Researcher: The target is a bacterial SnoaL-like polyketide cyclase, and the site is a surface patch of helices, strands and loops. The binder is an antibody Fv.

Target sequence: MSDNNAVAAVTGFFTEVWQNKNPEMADKFVTESFAVTSGGKVIGPRPVFKQWVSGFLASINDFSFEIIEIFQNQTGDRVTARWRVTGKNNGFMGTEACQSPIDMTGTAVFHVLENGLLQHNWVERNAHEVFQSFKK

Starting design: VH: EVQLVQSGAEVKKPGESLKISCKGSGYDFASSFIGWVRQMPGKGLEWMGIIYPKFDWTRYSPSFQGQVTISADKSITTAYLQWSSLKASDTAMYYCARFTDPDDPRDTQLWGQGTLVTVSS VL: DIVMTQTPLSSPVTLGQPASISCRSSQSLELRPGINLLSWLQQRPGQPPRLLIYEASNRVSGVPDRFSGSGAGTDFTLKISRVEAEDVGVYYCMQRLKETVTFGGGTKVEIK

The two are predicted to dock like this:
Amino acid sequence: MSDNNAVAAVTGFFTEVWQNKNPEMADKFVTESFAVTSGGKVIGPRPVFKQWVSGFLASINDFSFEIIEIFQNQTGDRVTARWRVTGKNNGFMGTEACQSPIDMTGTAVFHVLENGLLQHNWVERNAHEVFQSFKK
Amino acid sequence: EVQLVQSGAEVKKPGESLKISCKGSGYDFASSFIGWVRQMPGKGLEWMGIIYPKFDWTRYSPSFQGQVTISADKSITTAYLQWSSLKASDTAMYYCARFTDPDDPRDTQLWGQGTLVTVSS
Amino acid sequence: DIVMTQTPLSSPVTLGQPASISCRSSQSLELRPGINLLSWLQQRPGQPPRLLIYEASNRVSGVPDRFSGSGAGTDFTLKISRVEAEDVGVYYCMQRLKETVTFGGGTKVEIK
């Protein structure tokens, strides 16, 4: 447990890109070919990911991102995190900007390279439940 | 052997369409960036755009956005540069290149041999 | 867009004498501390470009040790310690930062 470099890399990515709402910081944490797989869709390479983050952030007012827990496998090439996003609906998932509360949780698995850069992020989140909450 | 082999020289008239090719071999074609570079007669090198074949993702230089189409076919490890309507000013040498990924030290830069396109009445 | 300015435009050189080519970028090319995404290309007459130097100072395998690159940030230099006949051609600096590519205008090295 003396080598937490992979957890630190993912924590830095969450902090700088998501918590600090700065998609351009992805250049410091992920490879050029980086992609996210979410709900069976692949979002990449890195320029597409940065645009997707910008759109995600714009669709949620009062956006807040929280790491619930984070840990790595023994070899340090995989990191798992549970996270929570809160805010108000400003067009999230293509819905009307109704300002309804968002409280969304997700689980992410990251592929971390030996050089400490992130190559891929597999994400599952309760998007269906959040979408249904906008229907009241 | 790692190489990029381009299609042969073309002589065309203004208004005709053209699609030239760049076949990569000896490496993981889908997971490498391929760019296209124009060199007009007696002039320097100009970047036209880049494609990442795995995701069919392209980015064009502003000067070439809307002027050409860059595409790839992963199944035959080939990238393409395409004009719908050629102009005489398109007369140039066109190179494809695998550009170095700064995050992967094994992804070295590699150039094709060039395709001369001549457009004249 | 990052503008790359290359000097001189022409460098006539006596065989066996040194040549020096300068490249200046409009923005820092530093990706990470100590990592500068500046490359030097050689284009011999009638041939495609070939990579000589990557990351400002790293010589590609098979490139003679008379070629050396130096610099950081916005100012870079390619040196040829002893010019040989086979070194005739045009040399370009190139940057590849943030999925864009820009070339310098080129420097023609020729034997006088």
């Amino acid at each position: 447990m003396s080598d937490n470099n992979a957890v630190a890399a993912v924590t830095g990515f969450f902090t700088e890109v998501w918590q600090n709402k700065n998609p351009e910081m992805a250049d410091k944490f992920v490879t050029e070919s980086f992609a996210v797989t979410s709900g069976g869709k692949v979002i990449g390479p890195r320029p597409v990911f940065k645009q997707w983050v910008s759109g995600f952030l714009a669709s949620i007012n009062d956006f807040s991102f929280e790491i619930i827990e984070i840990f790595q496998n023994q070899t340090g090439d995989r990191v798992t995190a549970r996270w929570r996003v809160t805010g108000k609906n400003n067009g999230f998932m293509g819905t009307e900007a109704c300002q309804s509360p968002i409280d969304m949780t997700g689980t992410a698995v990251f592929h971390v390279l030996e050089n400490g850069l992130l190559q891929h992020n597999w994400v599952e989140r309760n998007a269906h439940e959040v979408f249904q909450s906008f229907k009241k | 052997e790692v190489q990029l082999v381009q299609s042969g020289a073309e002589v065309k008239k203004p208004g005709e369409s053209l699609k030239i090719s760049c076949k990569g071999s000896g490496y993981d074609f889908a997971s490498s960036f391929i760019g296209w570079v124009r060199q007009m007669p007696g002039k320097g090198l100009e970047w036209m755009g880049i494609i990442y074949p795995k995701f069919d993702w392209t980015r064009y230089s502003p000067s070439f956005q809307g002027q050409v189409t860059i595409s790839a076919d992963k199944s035959i490890t080939t990238a393409y540069l395409q004009w719908s309507s050629l102009k005489a000013s398109d007369t140039a040498m066109y190179y494809c290149a695998r550009f170095t990924d700064p995050d992967d030290p094994r992804d070295t830069q590699l150039w094709g041999q060039g395709t001369l396109v001549t457009v004249s009445s | 867009d990052i503008v790359m300015t290359q000097t001189p435009l022409s460098s006539p050189v006596t065989l066996g004498q040194p040549a020096s080519i300068s490249c200046r970028s409009s923005q820092s090319l530093e990706l990470r501390p100590g990592i500068n995404l500046l490359s030097w290309l050689q284009q011999r007459p009638g041939q495609p470009p070939r990579l000589l130097i990557y990351e400002a100072s790293n010589r590609v395998s098979g490139v003679p040790d008379r070629f050396s690159g130096s610099g950081a940030g916005t100012d870079f230099t390619l040196k040829i310690s002893r010019v040989e006949a086979e070194d005739v051609g045009v040399y370009y600096c190139m940057q590849r930062l943030k999925e864009t590519v820009t070339f310098g205008g080129g420097t023609k090295v020729e034997i006088k």

How do they meet?

Modeller: Every structure and binding effect here is inferred by computation, and none is measured. H: and L: mark the antibody's heavy and light chains, each numbered sequentially, and target residues have no prefix.

In CDR-H2, H:Phe55 lies against Ala35, Val42, Gly44 and Pro45, while H:Trp57 covers Pro45, Pro47 and Val48. The target's Glu32 touches H:Phe33 and H:Pro102 and forms a salt bridge with L:Arg96. L:Glu99 pairs with Arg46.

Researcher: What does H:P102V do in CDR-H3?

Modeller: It ranks higher and becomes the running best. Valine only grazes Glu32, where proline rested against it, but neighbouring H:Asp101 now presses on that glutamate. H:Asp103 loses contact with Thr31. Removing proline's backbone constraint may let the loop settle better.

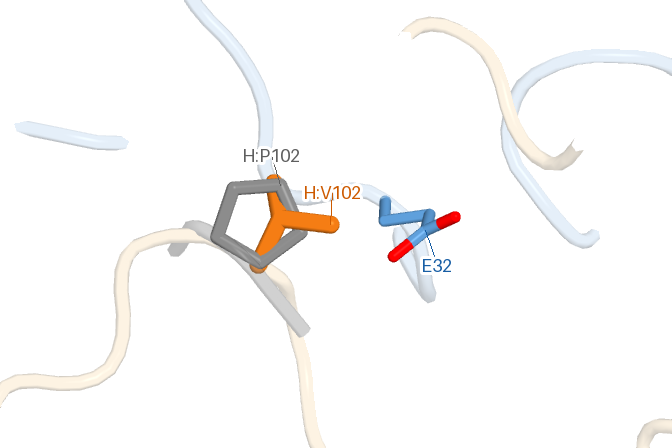
H:P102V beside Glu32, with the old side chain gray, the new one orange and the target blue. Here and below, any dashes link polar atoms that lie close in one sampled model; the discussion ignores those that don't recur across predictions.

Researcher: And H:R59L/D101W/V102Y?

Modeller: The calculation strongly disfavors it. In the running best, H:Arg59 touches Pro47, H:Asp101 hydrogen-bonds to Ser33, and H:Val102 brushes Glu32. The candidate has no reliable placement. Two large rings may crowd CDR-H3, but the edits' effects cannot be separated.

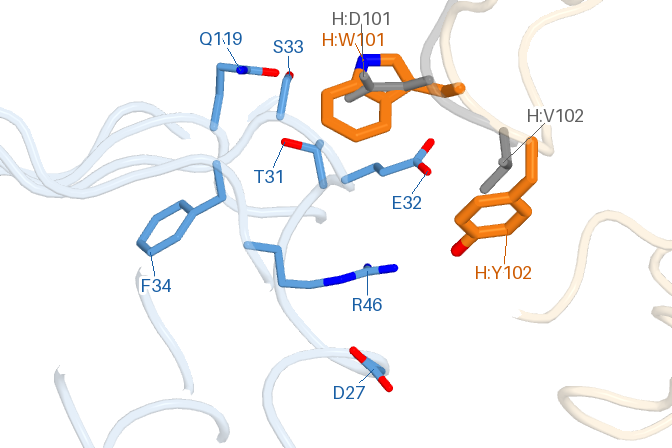
H:D101W/V102Y laid onto the earlier pose, near target Thr31, Glu32, Ser33 and Arg46.

Researcher: What about H:R59V alone, in CDR-H2?

Modeller: It ranks far lower. Valine gives up arginine's contact with Pro47, and L:Glu99 loses its salt bridge to Arg46. The long arginine may help position that light-chain partner, which a short hydrophobic side chain would struggle to do.

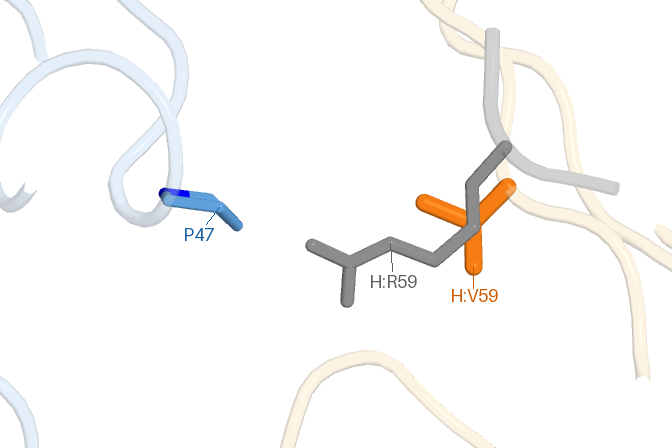
H:R59V with target Pro47.

Researcher: How does H:F55Y fare?

Modeller: It is favored and is carried forward. Tyrosine covers Ala35, Val42, Gly44 and Pro45 just as phenylalanine does, while a salt bridge between L:Lys98 and Glu24 disappears. The contacts don't explain the gain, though a hydroxyl could suit a partly exposed ring edge.

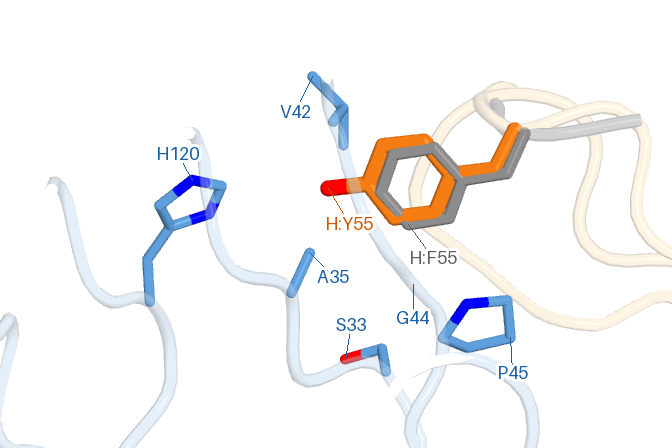
H:F55Y among target Ala35, Val42, Gly44 and Pro45.

Researcher: What happens with L:R96L in CDR-L3?

Modeller: This candidate ranks far below the running best. Leucine cannot form the salt bridge to Glu32, and no dependable pose emerges. With H:Asp101 and L:Glu99 also near Glu32, the arginine probably offsets a cluster of negative charge.

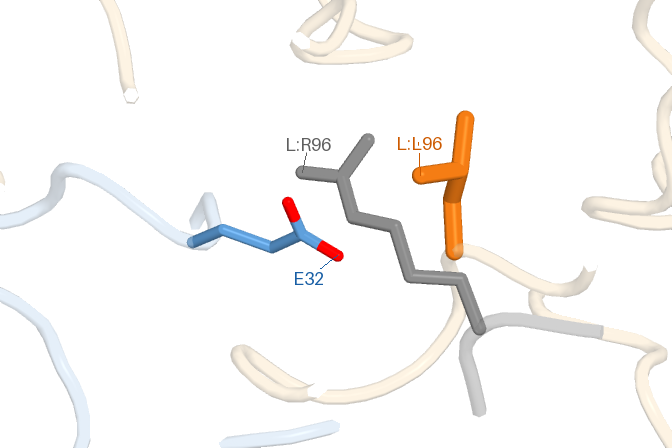
L:R96L with target Glu32.

Researcher: And H:W57G?

Modeller: It is heavily disfavored. Glycine removes the broad ring lying over Pro45, Pro47 and Val48, and the antibody's placement becomes uncertain. That nonpolar contact looks like an anchor, although glycine could also loosen the loop.

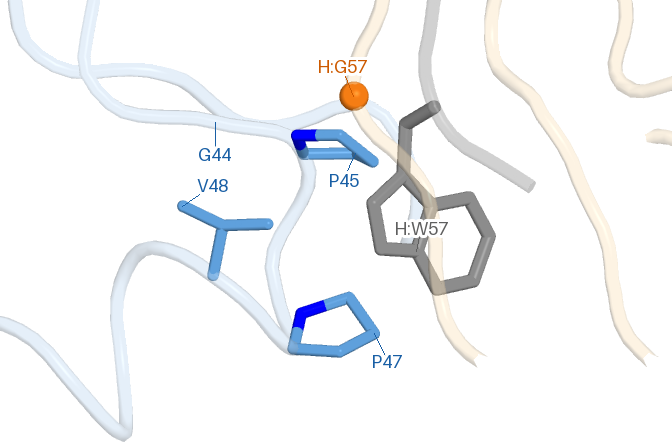
H:W57G beside target Gly44, Pro45, Pro47 and Val48.

Researcher: Does H:V102L change anything?

Modeller: The ranking is about the same, so valine stays. In the running best, valine touches Glu32 and hydrogen-bonds to it through its backbone. Leucine scarcely reaches Glu32, while L:Leu31 gains contact with Asp27. This fits the idea that leaving proline behind matters more than which of these side chains replaces it.

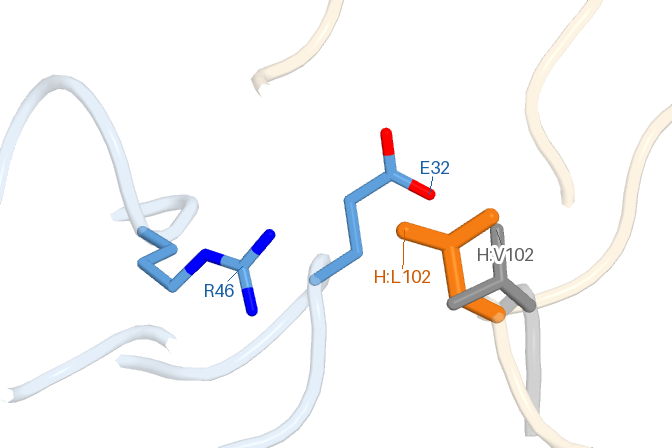
H:V102L near target Glu32 and Arg46.

Researcher: What about reversing a charge with H:D101R?

Modeller: It comes out roughly level, and aspartate is retained. Arginine removes the like-charge pairing with Glu32 and keeps a hydrogen bond to Ser33, while L:Lys98 gains a salt bridge to Asp27. However, the bond to Ser33's backbone goes, as does H:Val102's bond to Glu32. The gains and losses plausibly cancel.

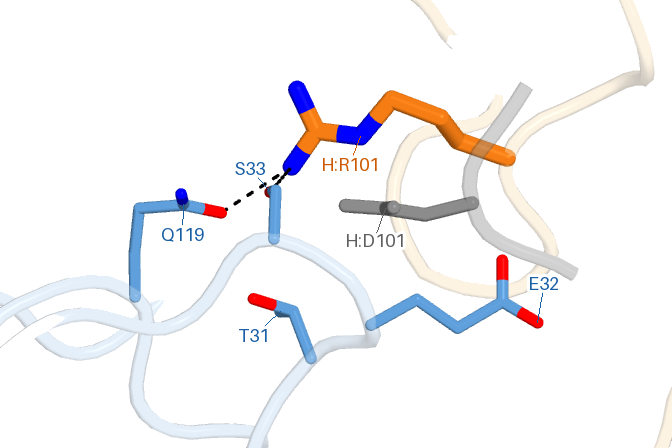
H:D101R with target Thr31, Glu32, Ser33 and Gln119.

Researcher: And H:D103F, further along CDR-H3?

Modeller: The calculation has no clear preference, so the running best stands. Both side chains lie against Leu117, and the phenylalanine adds a hydrogen bond from its backbone to Asn115. H:Arg59 loses Pro47 here with no net penalty, which suggests that this contact alone does not explain the cost of H:R59V.

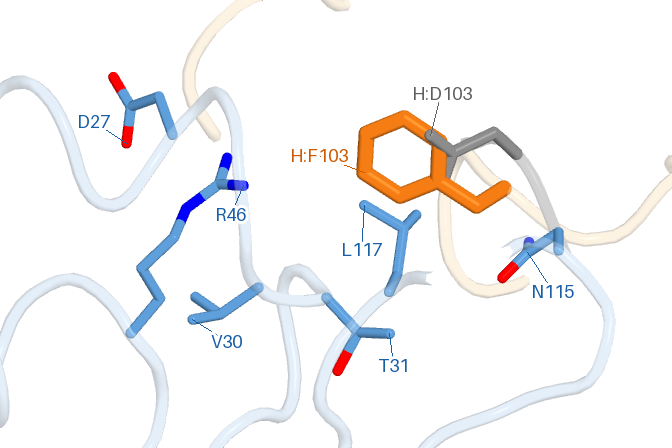
H:D103F near target Thr31, Asn115 and Leu117.

Researcher: How does H:Y55E/H:D103F/L:L31F compare?

Modeller: It ranks much lower. The pose shifts, H:Glu55 lacks tyrosine's contact with Ala35, and the bridge from L:Glu99 to Arg46 breaks. H:Phe103 still meets Leu117. In CDR-L1, L:Phe31 only skims the target, without leucine's backbone hydrogen bond to Lys28. Since H:D103F alone is neutral, suspicion falls on the other edits, perhaps a charge on a nonpolar patch or an awkward ring, but neither is isolated.

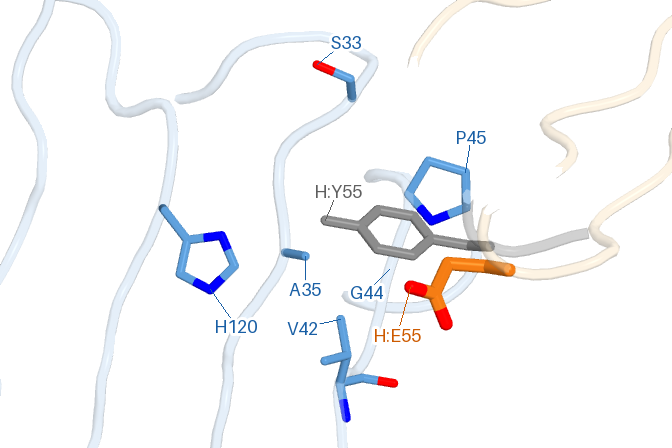
H:Y55E among target Ala35, Val42, Gly44 and Pro45.

Researcher: What of H:W57P/D101P/D103G?

Modeller: It is strongly disfavored. The edits remove the ring over Pro47, the side chain bonding to Ser33 and the one touching Leu117, and no trustworthy pose remains. Given H:W57G, losing tryptophan might suffice, though prolines and glycine could also reshape the loops.

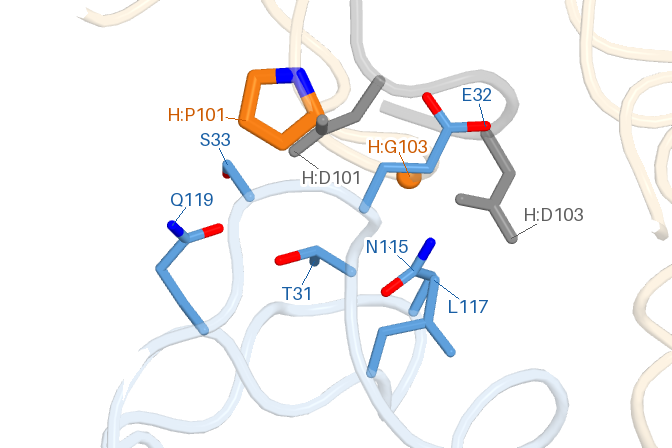
H:D101P/D103G near target Glu32, Ser33, Asn115 and Leu117.

Researcher: And L:R32Q in CDR-L1?

Modeller: That ranks lower. Arginine only brushes Lys28 and Leu117, whereas glutamine hydrogen-bonds to Lys28's backbone, so direct contacts don't account for the drop. Positive charge may help at a distance, with Asp27 and Glu32 in the site.

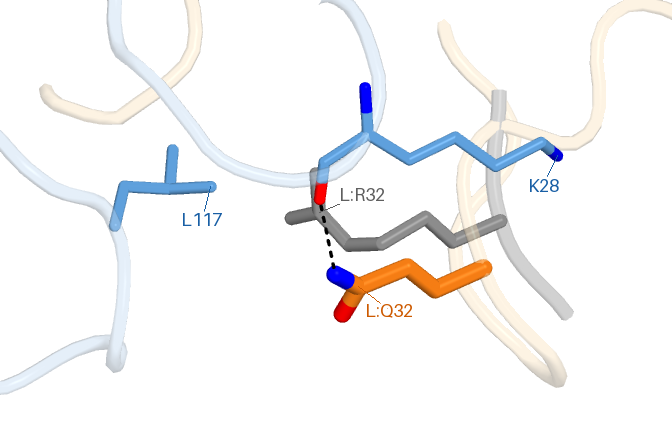
L:R32Q with target Lys28 and Leu117.

Researcher: What does H:K54E/D104S/D107Y give?

Modeller: It ranks higher and becomes the running best. None of the replaced residues, in CDR-H2 and CDR-H3, has a stable target contact, and among the new ones only H:Ser104 reaches the target, lightly, at Asn115. Yet H:Pro105 now rests against Glu114 and Asn115. Removing two negative charges may let CDR-H3 approach Glu114, but no single edit can take the credit.

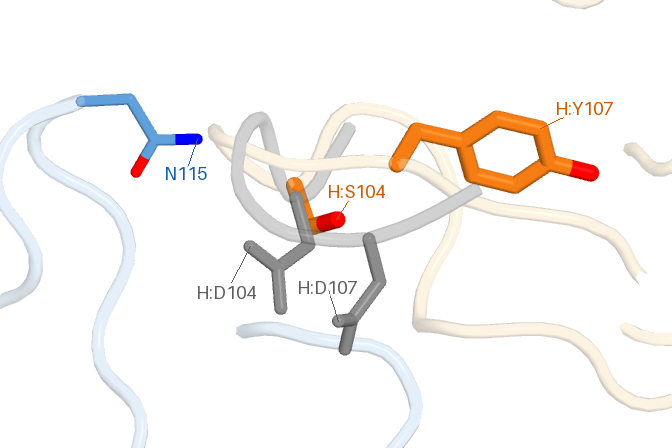
H:D104S/D107Y with target Asn115.

Researcher: And H:Y55H/H:D101H/L:R32E?

Modeller: The calculation ranks it far lower. It replaces the tyrosine over Val42 and Pro45, the aspartate bonding to Ser33, and an arginine grazing Asp27, and its pose is unresolved. Repulsion between L:Glu32 and the target's Asp27 is plausible, but either histidine could contribute.

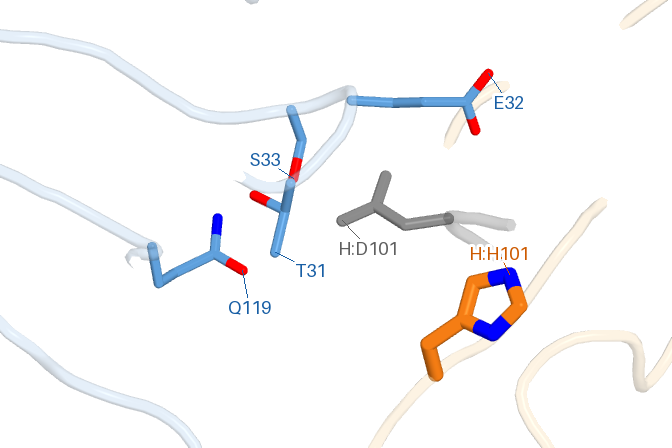
H:D101H laid onto the earlier pose, beside target Thr31, Glu32, Ser33 and Gln119.

Researcher: Which design is best overall?

Modeller: The one carrying H:K54E/F55Y/P102V/D104S/D107Y, with the light chain unchanged. It ranks far above the start, and its interface is predicted with confidence.

Final design: VH: EVQLVQSGAEVKKPGESLKISCKGSGYDFASSFIGWVRQMPGKGLEWMGIIYPEYDWTRYSPSFQGQVTISADKSITTAYLQWSSLKASDTAMYYCARFTDVDSPRYTQLWGQGTLVTVSS VL: DIVMTQTPLSSPVTLGQPASISCRSSQSLELRPGINLLSWLQQRPGQPPRLLIYEASNRVSGVPDRFSGSGAGTDFTLKISRVEAEDVGVYYCMQRLKETVTFGGGTKVEIK

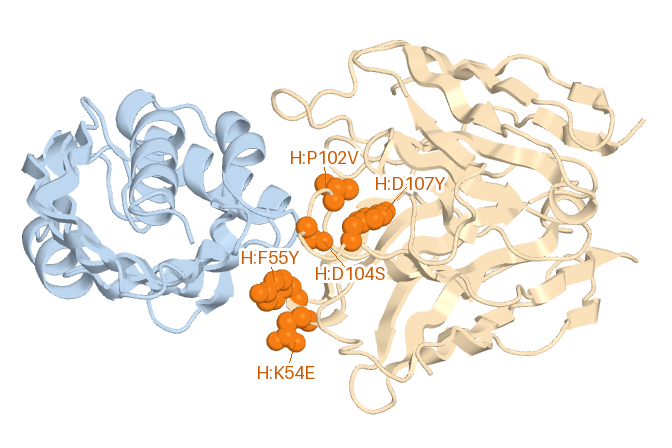
The whole final complex, with the target pale blue, the binder pale orange and side chains that differ from the start as orange spheres.

Researcher: So what does this target want from a binder?

Modeller: The predictions favor aromatic rings on the nonpolar patch around Pro45: tryptophan at H:57, and tyrosine over phenylalanine at H:55. They also favor complementary charges, with L:Arg96 facing Glu32 and L:Glu99 facing Arg46, and prefer arginine at H:59 and L:32 despite its modest contacts there.

In CDR-H3, they favor valine or leucine at H:102, and accept aspartate or arginine bonding to Ser33 at H:101, and aspartate or phenylalanine at H:103. The best design's less acidic loop brings H:Pro105 against Glu114 and Asn115, with H:Arg106 forming a salt bridge to Glu114, although that gain belongs to a group of edits.

For predicted binding, avoid stripping away the tryptophan or neutralizing the arginines at H:59, L:32 and L:96, and be wary of replacing several contact residues at once.